Interviewer: This site on the FAD assembly factor SdhE sets arginines and acidic side chains among hydrophobic patches, so an antibody must accommodate both charges while covering nonpolar surface.

The target is: MMGSAETGRLRWRCRRGMRELDVVLVRYLERDWPTAPAAERAAFGELLERQDPEVNALVFGGLDPQDEALARVLECLRRPT

The starting Fv is: VH: QVQLVQSGAEMKKPGASVKVSCKASGYTLNNHLLHWVRQAPGQGLEWMGWILPKFDITNYAQKFQDWVTMTRDTSINTAYMELRLRSDDTAVYYCARDQRNYYGEESWDWGQGTLVTVSS VL: DIQMTQSPSFLSASVGDRVTITCRASQGIGDGVAWYQQKPGKAPKLLIYAAGKLHRGVPSRFGGSGSGTEFTLTISSLQPEDFATYYCQQNDPFTWTFGPGTKVEIK

How should we read the trials?

Designer: All structures and binding changes are computed, with none confirmed by measurement. Each trial modifies the incumbent, the best design so far. HC and LC mark heavy and light chain residues, numbered sequentially along each chain; unprefixed residues are the target's.

Interviewer: What comes of HC D98W in CDR-H3 with LC F94Y in CDR-L3?

Designer: A large predicted loss. Originally, HC D98 forms a salt bridge with R19, and LC F94 lies against V26, R27 and E30. The variant cannot be placed reliably, so blaming the missing charge is only an inference.

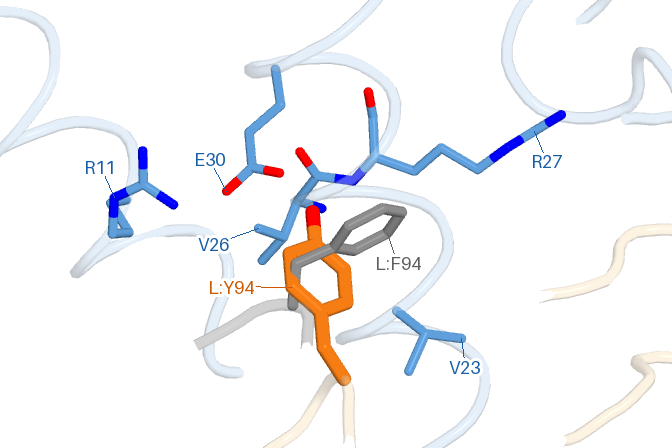
LC F94Y near V26, R27 and E30, with the old side chain gray, the new orange and target residues blue. These views use one predicted model apiece and draw its polar contacts as dashes; the text follows the consensus of the predictions, so the two can differ.

Interviewer: And HC I57D/T58A, in CDR-H2?

Designer: It scores far below the incumbent. Isoleucine's packing against R27 and R78 gives way to a salt bridge with R27 and contacts with P80 and T81, while HC A58 loses a backbone hydrogen bond to T81. The new polar contacts may not repay the cost of desolvating aspartate.

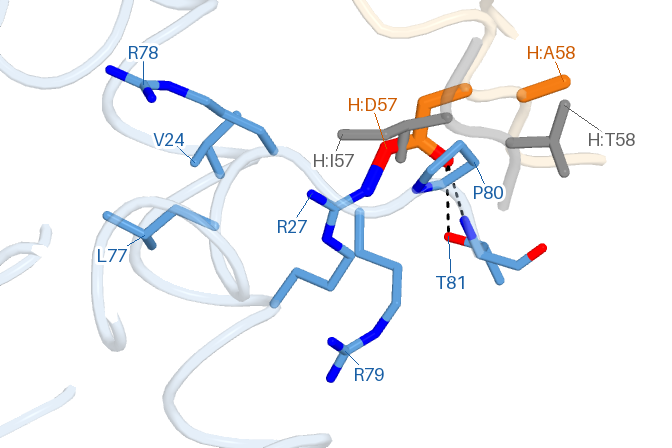
HC I57D/T58A with R27, R78, P80 and T81.

Interviewer: How does HC N31S/H32N fare in CDR-H1?

Designer: It is more likely to bind, by the model, and becomes the incumbent. HC S31 only grazes E20 and HC N32 hydrogen-bonds to it, just as their predecessors do, so local contacts explain little. Elsewhere, HC Y102 gains packing and a hydrogen bond with N56, which may contribute.

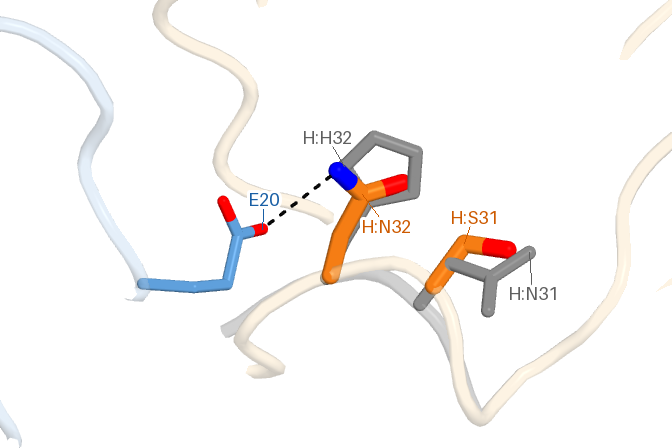
HC N31S/H32N beside E20.

Interviewer: What about HC L52V/D98Y, spanning CDR-H2 and CDR-H3?

Designer: Predicted affinity is much lower, and no trustworthy complex emerges. The substitutions shorten a leucine that rests on E20 and remove an acid paired with R19. Either could be responsible.

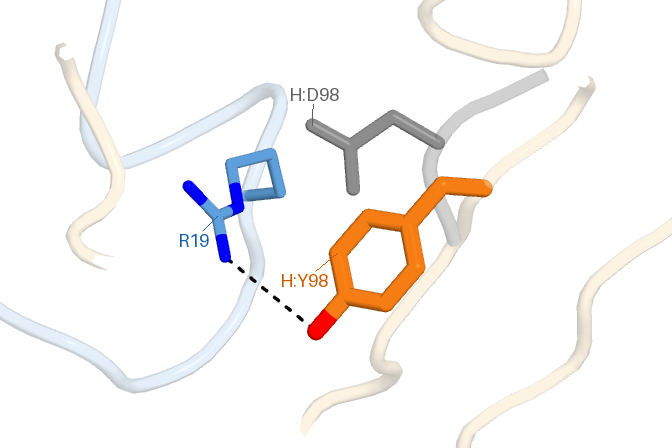
HC D98Y beside R19.

Interviewer: Suppose the substitutions are aliphatic, HC D98L with LC F94I?

Designer: That design is inferior by the score. Leucine still touches R19 but cannot form the salt bridge, and isoleucine keeps V26 while losing R27. HC R100 also loses its backbone hydrogen bond to R19, suggesting a loosened hold on that arginine.

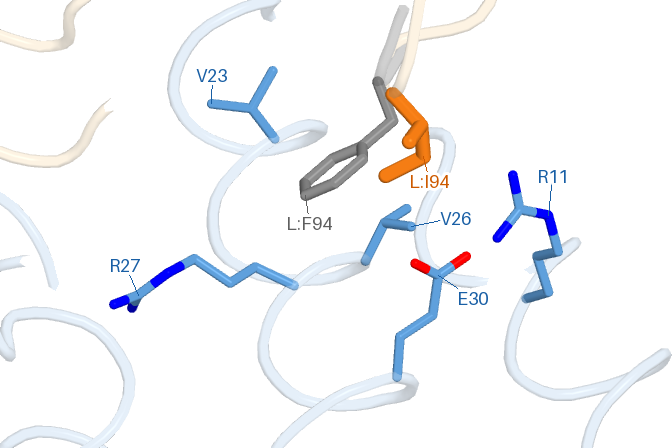
LC F94I with V23, V26, R27 and E30.

Interviewer: What happens with HC R100G and LC P93T, in the two CDR3 loops?

Designer: A predicted loss. Glycine gives up arginine's salt bridge with D22 and its hydrogen bonds to the G17 and R19 backbones, and may make the loop floppier. Threonine trades proline's packing on R15 and D22 for a backbone hydrogen bond to R19.

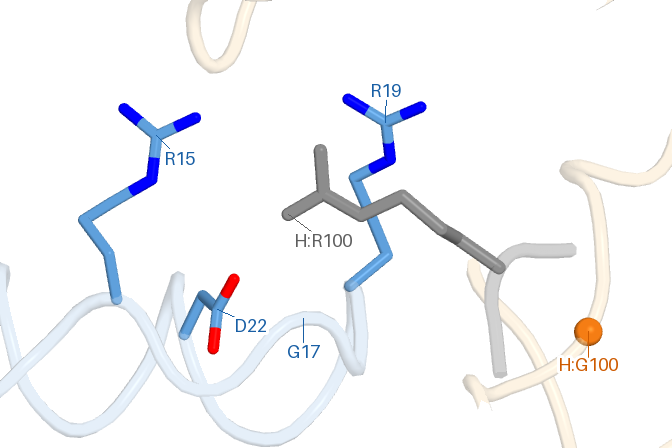
HC R100G among R15, G17, R19 and D22.

Interviewer: And HC D98P with LC D92T, in the same loops?

Designer: It is far less likely to bind, by the model, and its position on the target is uncertain. Both substitutions remove salt-bridging acids, HC D98 facing R19 and LC D92 facing R15. Proline may also distort the loop.

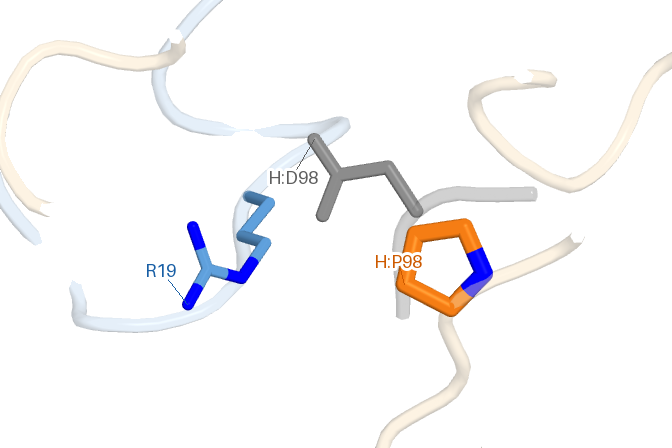
HC D98P beside R19.

Interviewer: Where does HC L33F/D56N land, in CDR-H1 and CDR-H2?

Designer: Far below the incumbent in score, with no dependable structure. HC L33 normally fits against R19 and V23 while its backbone bonds to E20, and HC D56 makes a backbone hydrogen bond with T81. Crowding by the ring is plausible, but this trial cannot separate the substitutions.

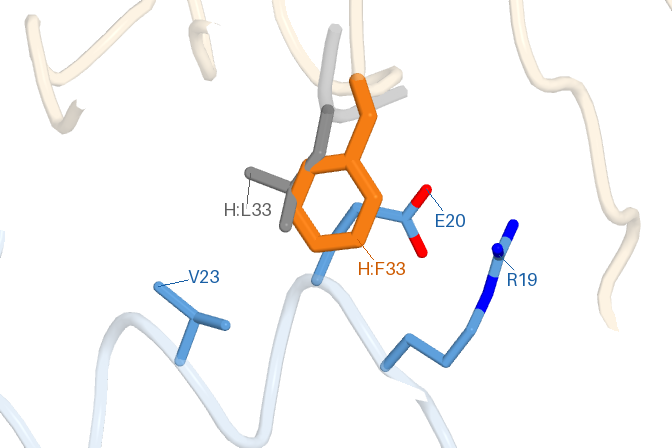
HC L33F with R19, E20 and V23.

Interviewer: What do HC K54R in CDR-H2 and LC N91Q in CDR-L3 do?

Designer: The score is essentially unchanged, so the incumbent stays. Arginine keeps lysine's contact with F60 and adds a hydrogen bond to its backbone, while glutamine loses asparagine's backbone hydrogen bond to R19. The effects may cancel, or both may be small.

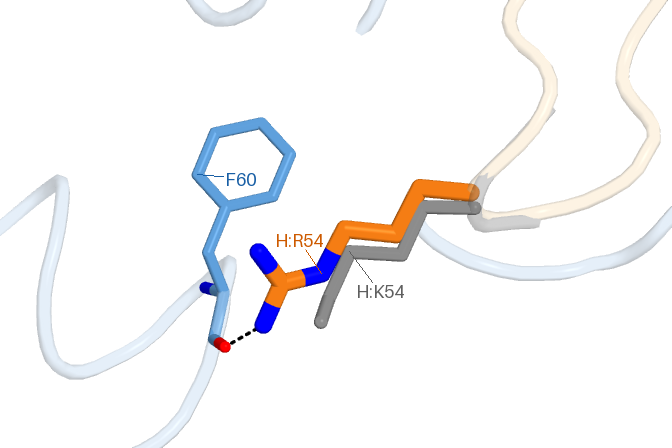
HC K54R beside F60.

Interviewer: How about HC Y102V/W108E, both in CDR-H3?

Designer: Predicted affinity is lower. Tyrosine spans M18, D52 and N56, whereas valine reaches only M18. HC W108 merely brushes R19, and its replacement makes no lasting contact. Reduced coverage is a likely cause, though the tryptophan might also support the loop.

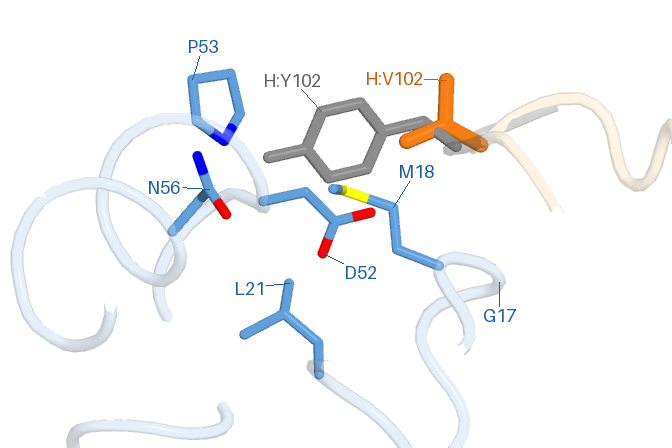
HC Y102V with M18, L21, D52 and N56.

Interviewer: And HC R100K/Y102F, in that same loop?

Designer: A predicted gain, and both are carried forward. Lysine keeps the backbone hydrogen bond with R19 and loses the bonds to G17 and D22, but no longer sits near positively charged R15. Phenylalanine gives up the hydrogen bond to N56 while adding R16 and L21 to its packing. Less repulsion, broader packing or both could explain it.

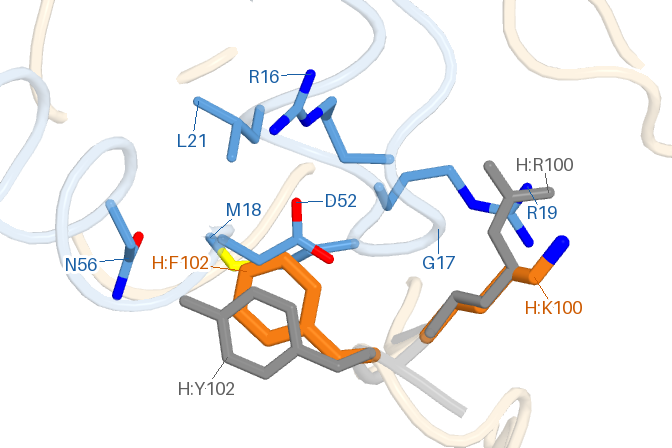
HC R100K/Y102F with R16, M18, R19, L21, D52 and N56.

Interviewer: What follows from HC K100A with LC N91F?

Designer: It scores below the new incumbent. Alanine retains the packing and backbone bond with R19, and even removes a like charge. Phenylalanine touches R19 but loses the hydrogen bond made by LC N91. That loss may matter, although the contacts do not settle it.

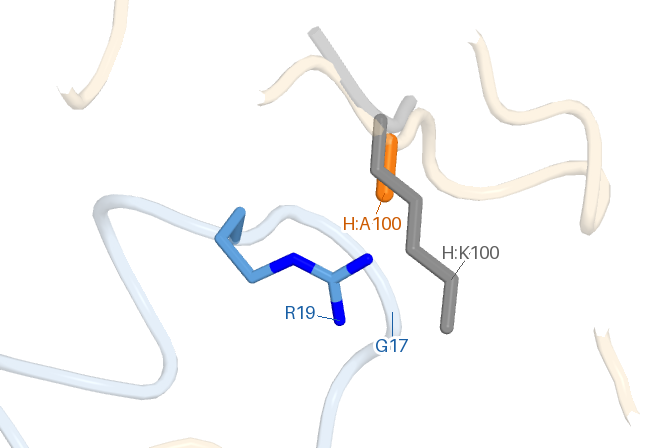
HC K100A beside G17 and R19.

Interviewer: What about LC P93L/W96F, within CDR-L3?

Designer: It is superior by the score and takes over as incumbent. Proline touches only R15, while leucine also reaches D22, V23 and V26. Phenylalanine settles against R19, where tryptophan has no stable contact, and HC L52 picks up F60. Together, the substitutions appear to improve the nonpolar fit.

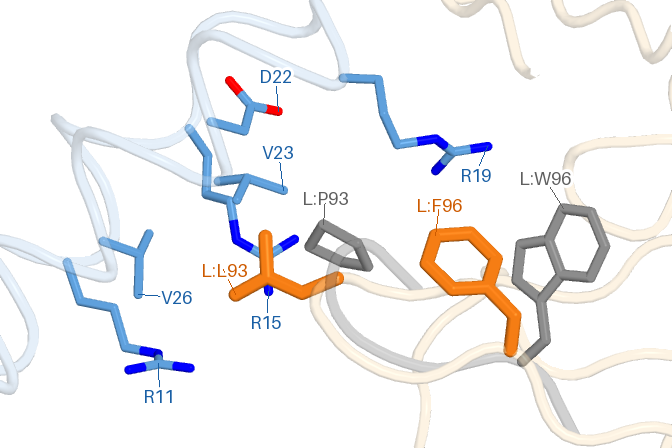
LC P93L/W96F with R15, R19, D22, V23 and V26.

Interviewer: How does HC S31R with LC F94H compare?

Designer: It is less likely to bind, by the model. Unlike serine, arginine forms a salt bridge with E20 and reaches N56 and F60, but HC N32, HC L33 and HC L52 each lose an interaction with E20. Histidine abandons the packing on V23, V26 and R27 and scarcely meets E30. The new contacts apparently fail to cover those losses.

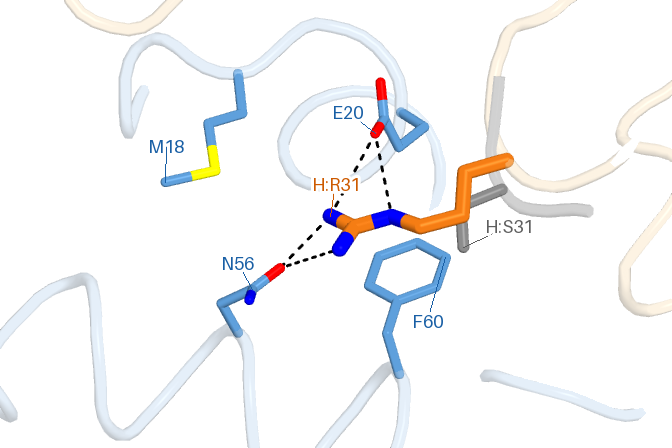
HC S31R with M18, E20, N56 and F60.

Interviewer: And HC W50S/F102Y, in CDR-H2 and CDR-H3?

Designer: Predicted affinity is lower. Serine loses tryptophan's contact with V23, and tyrosine keeps M18, L21 and D52 but drops R16 and N56. The hydrogen bond from HC N32 to E20 also disappears. Thinner packing at either position could be the cause.

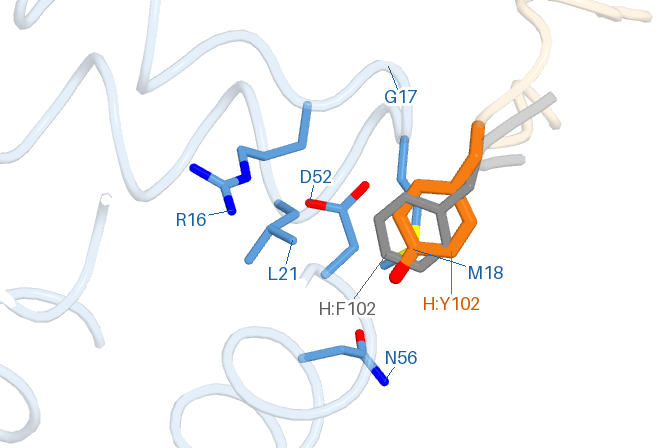
HC F102Y with R16, M18, L21, D52 and N56.

Interviewer: Which design is best overall?

Designer: The one carrying HC N31S/H32N/R100K/Y102F and LC P93L/W96F. It scores far above the start, and its interface is predicted with confidence.

Its sequence is: VH: QVQLVQSGAEMKKPGASVKVSCKASGYTLNSNLLHWVRQAPGQGLEWMGWILPKFDITNYAQKFQDWVTMTRDTSINTAYMELRLRSDDTAVYYCARDQKNFYGEESWDWGQGTLVTVSS VL: DIQMTQSPSFLSASVGDRVTITCRASQGIGDGVAWYQQKPGKAPKLLIYAAGKLHRGVPSRFGGSGSGTEFTLTISSLQPEDFATYYCQQNDLFTFTFGPGTKVEIK

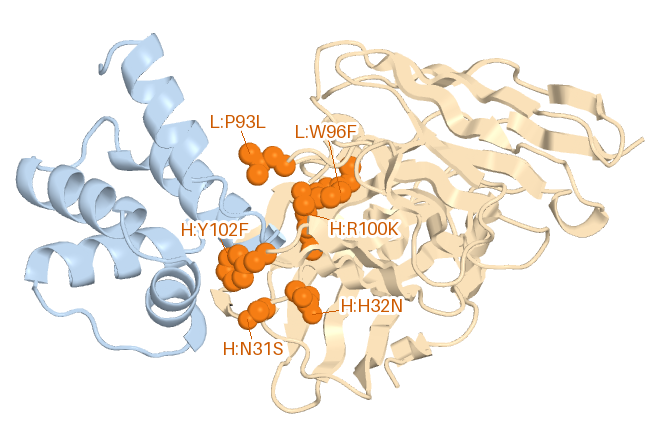
The final complex, with the target pale blue, the binder pale orange and side chains that differ from the start as orange spheres.

Interviewer: So what does this target want from a binder?

Designer: The predictions favor surrounding R19 with acids at HC 98 and HC 106, backbone hydrogen bonds involving HC K100 and LC N91, and nonpolar packing from HC L33 and LC F96. Nearby, LC D92 pairs with R15, and neutral HC N32 hydrogen-bonds to E20.

They also favor broad hydrophobic coverage: phenylalanine at HC 102 over M18 and L21, and LC L93, LC F94 and HC W50 over the patch formed by V23 and V26. HC F55 covers V59 and F60, and HC I57 lies along R27.

Because substitutions come in pairs, individual assignments remain tentative. Still, every design that replaces HC D98 scores lower. The predictions also discourage enlarging HC L33, shrinking the aromatics at HC 50 and HC 102, and adding salt bridges at the expense of existing packing and hydrogen bonds.